Designing an antibody against a DUF1311 protein from Parasedimentitalea marina

The target was a DUF1311 domain-containing protein from Parasedimentitalea marina, and the sequence used may represent a single domain of it. The site lay across helices and neighbouring loops, one of them rich in glycine, and presented both hydrophobic and charged side chains.

Target sequence: MQADSIDDRRQCIGMSANACMEASPEGFTTIGMMQCIDSEREYWDGQLNQTYKLLKDAYKPQDAELDKMESSAPRMGPALRDMQRSWIAYRDATCDFEQSQWGGGSGGGPAVLSCLLRLTAFQSIFLLQTWSGE

The binder was an antibody Fv, whose heavy-chain and light-chain variable domains each carry three binding loops, the CDRs. Residues were numbered sequentially along each chain, not by an antibody numbering scheme.

Starting design: VH: QVQLVQSGAELKKPGASVKLSCKASGYTSTYGSVSWVKQATGQGLEWIGEIWPHNGRTYYNEKFKGRATLTADKSTSTAYMELRSLRSEDSAVYFCARLDIKSASEIWGTGTTVTVSS VL: DIQMTQSPSSLSASVGDRVTITCKASDHVDIYLAWYQQKPGQAPRLLISGASYLLTGVPSRFSGSGTGKDYTLTISSLQPEDFATYYCQQGFRSPYTFGGGTKVEIK

A model of the two together, with the target as the first chain:
């Protein structure tokens, strides 16, 4: 049975947003695009948060075992948290940068949400691959 | 269902400042912009600027840049406009309008009257 | 800044008349054109976005058309509740400027 590749998962990014926008003429207005893109971003954000919780819960007993052994090995829970906090800062800065490229034009709203969708989906796929060992 | 509640009428002297508020009830998304629009008595609509609450980014009509400051408080879903160095021609109704992403609609407040007596 | 020139500035019409209001942009605004209705003492009400997309709850007698720089709002059969001031606004490039308005009055 073939496992999903990183490319296969990445090919799904934007698919529901595009279907939403194509479902009516209103989907191609600025606010309609933003609604559709944000809906898929919310889906990926939900998936990200679920996978983050799985990783955190899995690392908690492993770190507790290291504590019992008085090991100097790095703890996985804190490393996960620090990585995710850094990713949030990176995501926000990157998407603010992409919005700035529109100079206040009407494309800026869809652009920032598209950036957030893409980066959130990439991070969700990364955490899922980490959890599954891929 | 989302409503924008604007702060009450203001009476000011020339040279003073005013800070107006615009609170969204029942809506918490920070990814919709908030715009501010001026309408002097018997006059047309004039776009002042907008703020994107998620990152605080602002865009201004050059006519108001340097006197108007837009801010937002994400935790209270409230946007603010401060207008400094008030003049008699600043007497107007000031509206806020918000992009409500969830409903794909534009929601307007009822306006705040600012009177600058010279 | 993109200047929006709206004409006529006012008009008088009878119930049942076809009314046409035009809006010309000083630069290309593509489909990023909105039409608002405002009655005295009220906030503006968005009627049309994207040049031609009628908002939910807006009567079908309203229609918008145009692209590039030239846009039109049409009321196919004027009703008593349509006596108001109408504004166009471009949403292509900040500042998002309004037209000067068209007051529609009963003849």
């Amino acid at each position: 049975m073939q496992a999903d590749s990183i490319d296969d998962r990445r090919q799904c990014i934007g698919m529901s947003a595009n279907a939403c926008m194509e479902a009516s003429p209103e989907g191609f207005t600025t606010i309609g695009m933003m609604q559709c893109i944000d809906s898929e971003r919310e889906y990926w954000d939900g998936q990200l948060n679920q996978t983050y919780k799985l990783l955190k819960d899995a690392y908690k007993p492993q770190d507790a075992e290291l504590d019992k052994m008085e090991s100097s090995a790095p703890r996985m829970g804190p490393a996960l948290r620090d990585m995710q906090r850094s990713w949030i800062a990176y995501r926000d800065a990157t998407c603010d940068f992409e919005q700035s490229q529109w100079g206040g034009g009407s494309g800026g709203g869809p652009a920032v949400l598209s950036c957030l969708l893409r980066l959130t989906a990439f991070q969700s796929i990364f955490l899922l691959q980490t959890w599954s060992g891929e | 269902q989302v409503q924008l509640v604007q702060s009450g009428a203001e009476l000011k002297k020339p040279g003073a400042s005013v800070k107006l508020s615009c609170k969204a009830s029942g809506y918490t998304s920070t990814y919709g912009s908030v715009s501010w629009v001026k309408q002097a008595t018997g006059q047309g609509l004039e776009w002042i600027g907008e703020i994107w609450p998620h990152n605080g980014r602002t865009y201004y009509n050059e006519k108001f840049k340097g006197r108007a400051t837009l801010t937002a408080d994400k935790s209270t879903s409230t946007a603010y406009m401060e207008l400094r160095s008030l003049r008699s021609e600043d007497s107007a109704v000031y509206f806020c309008a918000r992009l409500d992403i969830k409903s794909a609609s534009e929601i307007w407040g009822t306006g705040t009257t600012v009177t600058v007596s010279s | 800044d993109i200047q929006m020139t709206q004409s006529p500035s006012s008009l008088s019409a009878s119930v049942g008349d076809r009314v046409t209001i035009t809006c010309k942009a000083s630069d290309h605004v593509d489909i990023y054109l909105a039409w608002y209705q405002q009655k005295p003492g009220q906030a503006p009400r968005l009627l049309i976005s994207g040049a031609s997309y009628l908002l939910t709850g807006v009567p079908s007698r309203f229609s918008g058309s145009g692209t590039g720089k030239d846009y039109t709002l049409t009321i196919s059969s004027l009703q008593p509740e349509d006596f108001a001031t109408y504004y166009c606004q471009q949403g292509f490039r900040s500042p998002y400027t309004f037209g000067g308005g068209t007051k529609v009055e009963i003849k």

All structures and binding outcomes here were computer predictions, not measurements. Each trial mutated the best design so far, called the reference, and was compared with it. The first reference was the starting design, which could not be placed on the target with confidence.

Trial 1 combined heavy-chain Ser105His in CDR-H3 with light-chain Ser94Ile in CDR-L3, and the modelled interface deteriorated. Both mutations replaced a small polar side chain with a bulkier one. Neither design had a reliable pose, so contacts could not explain the decline, and the mutations were dropped.

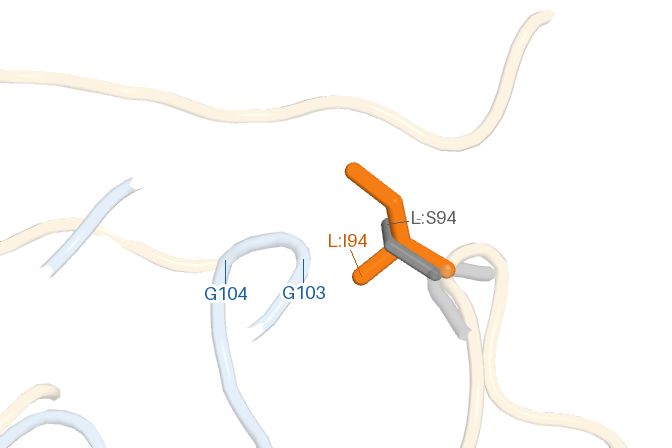
Light-chain Ser94Ile near target Gly103 and Gly104, with the old binder laid onto the new pose, the old side chain in gray, the new one in orange and target residues in blue. Each close-up shows one of several predicted models, with close polar atoms joined by dashes; the text follows the consensus of the predictions, so the two can differ.

Trial 2 paired heavy-chain His54Tyr in CDR-H2 with light-chain Phe92Leu in CDR-L3. The changes were predicted to be tolerated, leaving binding about the same. One enlarged an aromatic side chain and the other removed a ring, but the placement stayed uncertain and the starting design remained the reference.

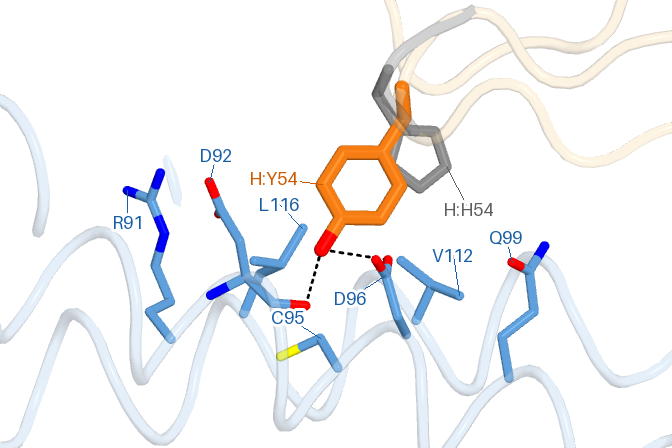
Heavy-chain His54Tyr with target residues including Asp96, Gln99, Val112 and Leu116.

Trial 3 introduced heavy-chain Tyr59Arg and Ser103Pro with light-chain Tyr53Thr and Gly91Leu, a set predicted to weaken binding. It removed aromatic rings from CDR-H2 and CDR-L2 and restricted the backbone in both third loops. With no dependable pose, the cause could not be located, and the set was discarded.

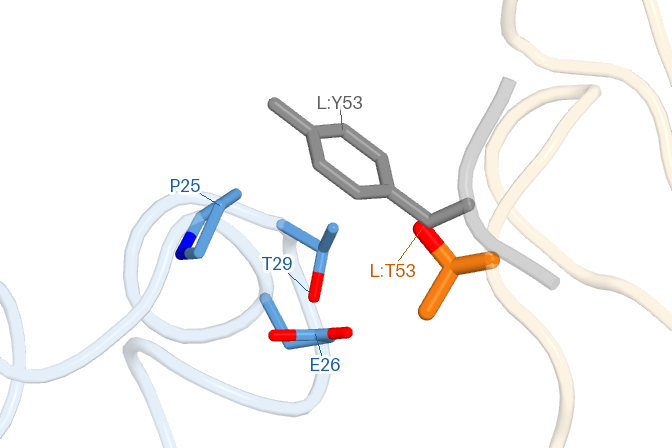
Light-chain Tyr53Thr near target Pro25, Glu26 and Thr29.

In trial 4, heavy-chain Asn55Tyr, Asp100Met and Ser103Leu and light-chain Gly91Tyr were together predicted to be damaging. Each put a larger, more hydrophobic residue into a binding loop, yet the antibody still found no convincing position. The reference stayed as it was.

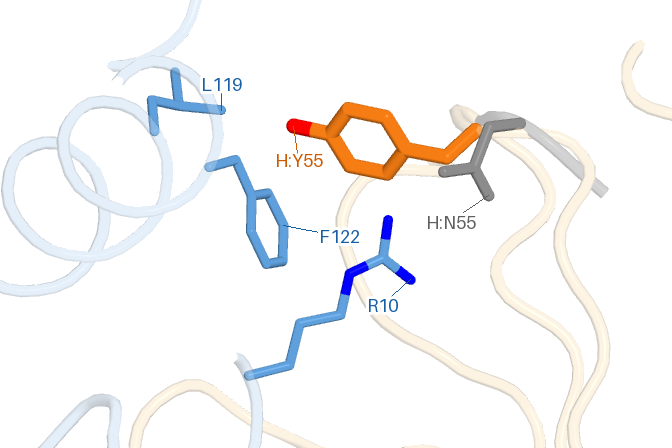
Heavy-chain Asn55Tyr with target Arg10, Leu119 and Phe122, the old binder laid onto the new pose.

Trial 5 made a single mutation, light-chain Tyr32Ser in CDR-L1, and the modelled interface improved greatly. The antibody now had a confident pose, in which the new serine only grazed target Ser106. So small a contact hardly explained the gain. Removing the ring may have let the surrounding loops settle on the target, although there was no reliable earlier pose for comparison. This design became the reference.

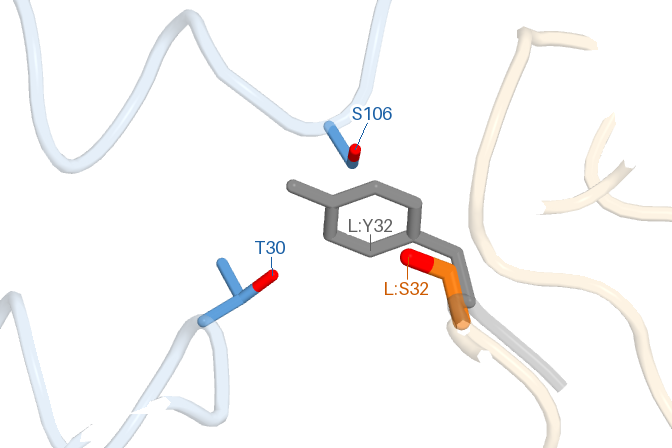
Light-chain Tyr32Ser near target Thr30 and Ser106.

Trial 6 brought together heavy-chain His54Phe and Arg57Asn and light-chain Arg93Ser and Tyr96Lys, and was predicted to strengthen binding. In CDR-H2, His54 had only brushed target Asp96, Gln99 and Val112, whereas phenylalanine packed against Val112, a natural partner for a nonpolar ring. The shorter Asn57 kept a hydrogen bond to target Gln99 but gave up the arginine's packing there and its bond to the backbone of target Asp96.

In CDR-L3, position 93 touched the target's glycine-rich loop only lightly before and after, while position 96 exchanged a hydrogen bond to the backbone of target Gly104 for packing on Gly105. Elsewhere, heavy-chain Leu99 gained packing on target Met34, light-chain Tyr53 met target Phe28, and light-chain Ser49 bonded to the backbone of target Thr30. The gain may have come from this broader fit and could not be credited to any one mutation. All four were carried forward.

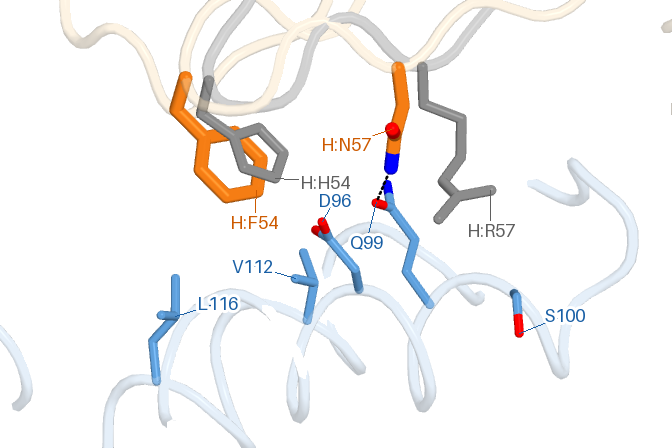
Heavy-chain Arg57Asn and His54Phe with target Asp96, Gln99, Ser100, Val112 and Leu116.

With heavy-chain Val34Asp, Ile101Ala and Ala104Ser and light-chain Ser94Asp, in trial 7, the modelled interface deteriorated sharply. In CDR-H3, Ile101 had packed on target Ile31, Met34 and Asp38, but alanine no longer reached Ile31. Heavy-chain Ala104 had rested against target Ile31 and Gln35, which the more polar serine merely skimmed. Light-chain Asp94 still packed on target Gly104 but lost the backbone-to-backbone hydrogen bond with Gly103.

Heavy-chain position 34 had no stable target contact in either form, though a charge replacing a probably buried valine could have disturbed the antibody itself. Poorer hydrophobic cover of target Ile31 was another plausible cause. None of the mutations was kept.

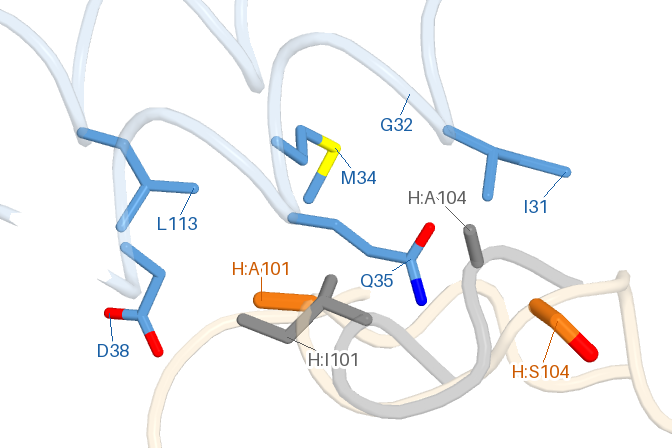
Heavy-chain Ile101Ala and Ala104Ser with target residues including Ile31, Met34, Gln35 and Asp38.

Trial 8 tested light-chain Phe92Leu and Lys96Tyr, and predicted binding weakened. Phe92 had made glancing contact with target Trp102 and Gly105, while Leu92 formed a backbone hydrogen bond with Ser106. The restored Tyr96 bonded to the backbone of target Gly104 in place of packing on Gly105. However, heavy-chain Ile101 lost target Ile31, and light-chain Ser49 and Tyr53 lost their contacts with target Thr30 and Phe28, respectively. These distant losses may have outweighed the new hydrogen bonds, and the reference was retained.

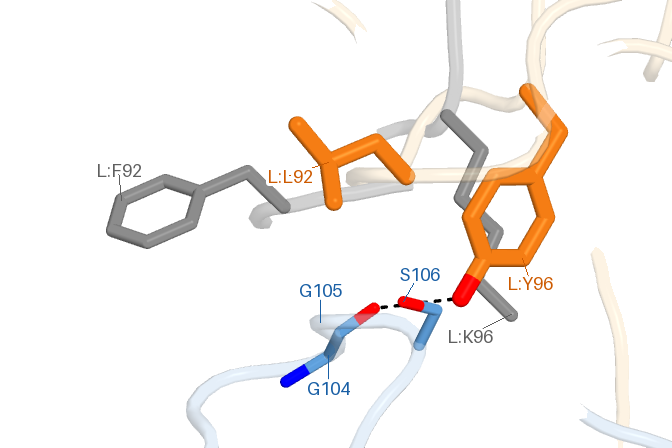
Light-chain Lys96Tyr and Phe92Leu near target Gly104, Gly105 and Ser106.

Trial 9 joined heavy-chain Glu50Ile to light-chain Ser49Ala, Leu54Phe and Gly91Val, and was predicted to be severely damaging. Ser49, a framework residue, had bonded to the backbone of target Thr30; alanine lacks a hydroxyl and just brushed Thr29. Heavy-chain position 50 lost a faint contact with target Gly104, and light-chain position 54 lost one with target Thr29.

Light-chain Val91 kept the glycine's backbone hydrogen bonds to target Ser106 and added packing there. Further away, heavy-chain Ile101 left target Ile31, light-chain Leu55 left target Thr29, and light-chain Ser94 lost its bond to target Gly103. Despite some new packing, the antibody seemed to have slipped from several anchors, and the set was rejected.

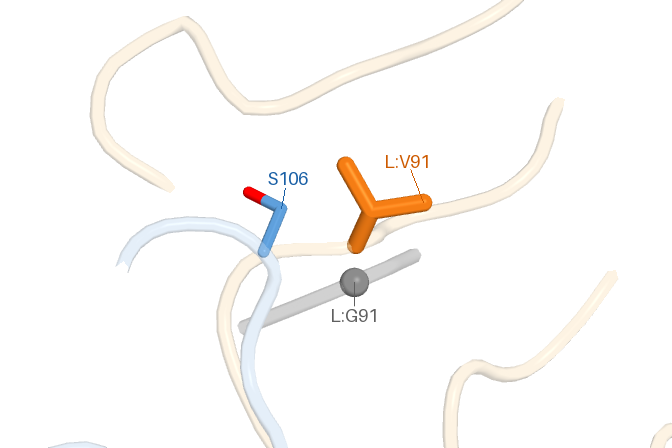
Light-chain Gly91Val beside target Ser106.

In trial 10, heavy-chain Trp52Leu and Lys102Arg were predicted to weaken binding substantially. The tryptophan in CDR-H2 had packed on target Met34 and Gly109, whereas leucine made only marginal contact with Gln99 and Val112. Arg102 in CDR-H3 preserved both the lysine's salt bridge to target Glu42 and its backbone hydrogen bond to Gln35. The missing indole ring was therefore the likelier cause, though it was not tested alone. Heavy-chain Phe54 gained packing, but the contacts with target Ile31, Thr30 and Phe28 lost in trial 8 disappeared again. The reference was unchanged.

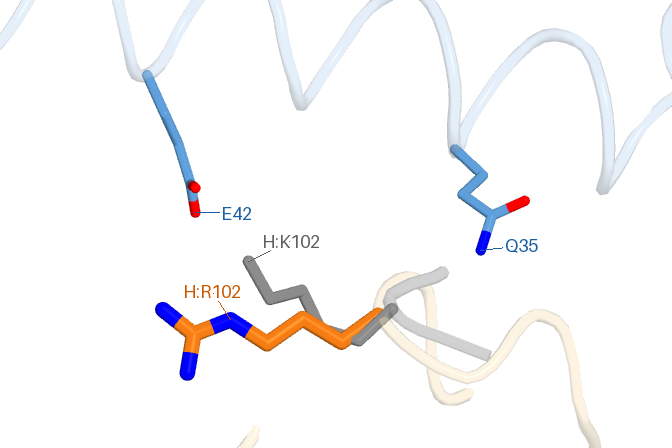
Heavy-chain Lys102Arg with target Gln35 and Glu42.

Trial 11 tried heavy-chain Tyr59Arg on its own, and the modelled interface deteriorated drastically. The tyrosine had packed against target Gly104; with arginine, the whole pose became uncertain. Glycine leaves its backbone exposed for a flat ring to lie against, and a flexible, charged side chain was presumably a poor substitute. The tyrosine stayed.

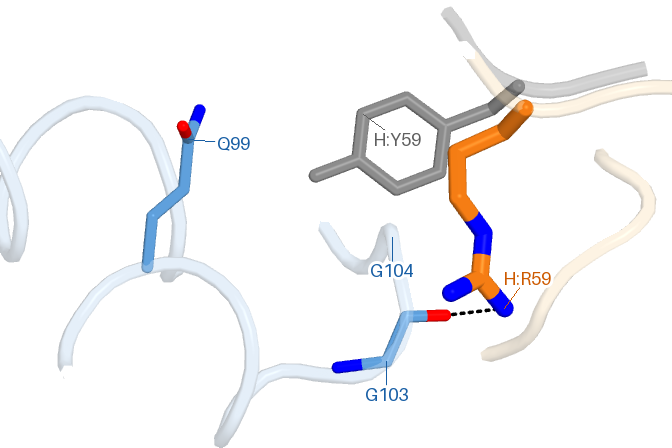
Heavy-chain Tyr59Arg near target Gln99, Gly103 and Gly104.

Trial 12 combined heavy-chain Asn57Ile with light-chain Ser32Tyr, a pair predicted to be advantageous. Isoleucine exchanged the asparagine's hydrogen bond to target Gln99 for packing on target Asp96. Where Ser32 had scarcely reached target Ser106, tyrosine packed on target Trp102 and Gly107. This reversed the mutation of trial 5, so tyrosine was not inherently unsuitable there. Its value may have depended on the other substitutions now present, or the isoleucine may have supplied the gain. Both mutations entered the new reference.

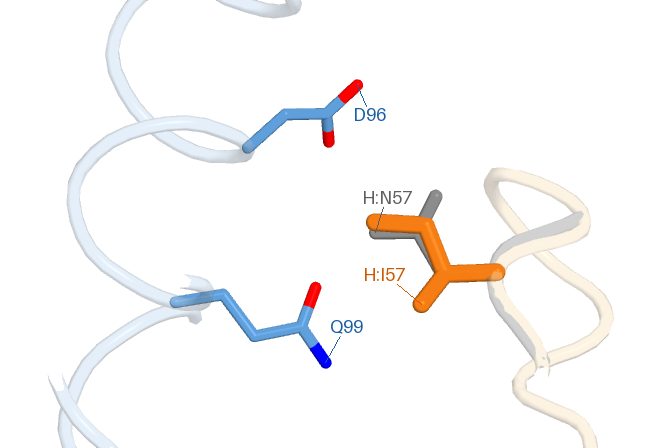
Heavy-chain Asn57Ile near target Asp96 and Gln99.

Heavy-chain Tyr59Leu and light-chain Phe92Thr made up trial 13, and were predicted to weaken binding. Leucine still packed on target Gly104, and threonine grazed target Trp102 and Gly105 as phenylalanine had. The contacts thus did not explain the decline, although it was consistent with a preference for a ring at heavy-chain position 59. Neither mutation was adopted.

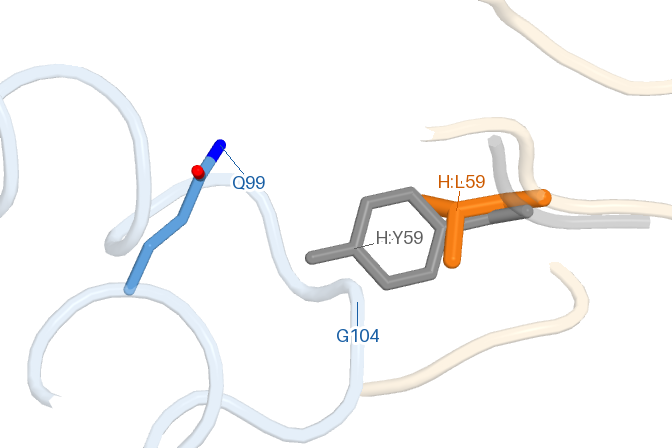
Heavy-chain Tyr59Leu near target Gln99 and Gly104.

Trial 14 made the single mutation heavy-chain Ile101Arg, which was predicted to be highly damaging. Arginine formed salt bridges with target Asp38 and Glu42, along with packing and a backbone hydrogen bond at Gln35, but abandoned the isoleucine's packing on target Ile31 and Met34. Neighbouring heavy-chain Lys102 lost its own salt bridge to Glu42, and light-chain contacts with target Thr30 and Phe28 also went. Exposed salt bridges compete with water, and these apparently could not repay the lost hydrophobic contact. The mutation was discarded.

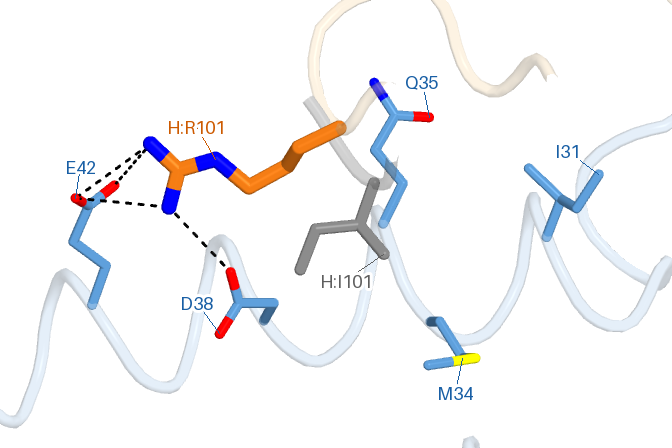
Heavy-chain Ile101Arg with target Ile31, Met34, Gln35, Asp38 and Glu42.

The best design overall was that of trial 12, which had a confident pose and was predicted to bind far better than the start. It carried heavy-chain His54Phe and Arg57Ile and light-chain Arg93Ser and Tyr96Lys, with light-chain position 32 back at tyrosine.

Final design: VH: QVQLVQSGAELKKPGASVKLSCKASGYTSTYGSVSWVKQATGQGLEWIGEIWPFNGITYYNEKFKGRATLTADKSTSTAYMELRSLRSEDSAVYFCARLDIKSASEIWGTGTTVTVSS VL: DIQMTQSPSSLSASVGDRVTITCKASDHVDIYLAWYQQKPGQAPRLLISGASYLLTGVPSRFSGSGTGKDYTLTISSLQPEDFATYYCQQGFSSPKTFGGGTKVEIK

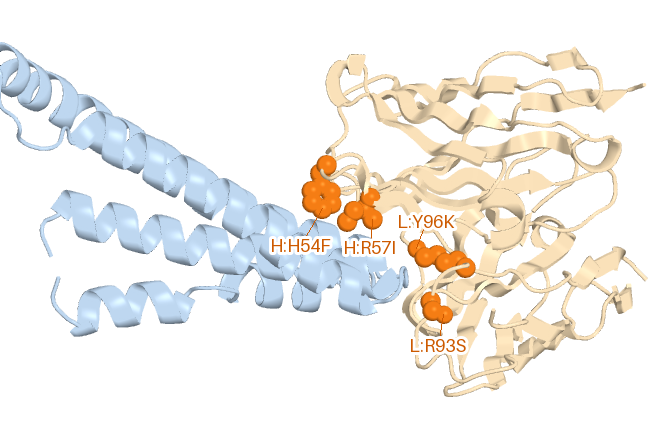
The whole final complex, with the target in pale blue, the binder in pale orange and the side chains that differ from the start as orange spheres.

The predictions favored hydrophobic cover for target Ile31 and Met34, supplied between them by heavy-chain Trp52, Leu99, Ile101 and Ala104, with a positive charge alongside at heavy-chain position 102 to meet target Glu42. Nearby, heavy-chain Tyr31 lay on target Arg41, Leu113 and Leu116, and heavy-chain Phe54 on target Val112, while heavy-chain Asn55 bonded to target Asp96 and Gln99 next to the nonpolar heavy-chain Ile57. The target's glycine-rich loop suited a ring at heavy-chain position 59 and backbone hydrogen bonds from light-chain Gly91 and Ser94, with light-chain Lys96 and Tyr32 packing against the same stretch. Light-chain Ser49, Tyr53 and Leu55 held target Phe28 to Thr30 through a hydroxyl bond and packing.

The clearest changes to avoid, each tested alone, were arginine at heavy-chain positions 59 and 101. Less certainly, the predictions disfavored shrinking heavy-chain Trp52 or Ile101 and removing the hydroxyl of light-chain Ser49. Designs that gained polar contacts while loosening the packing on target Ile31 were consistently predicted to bind less well.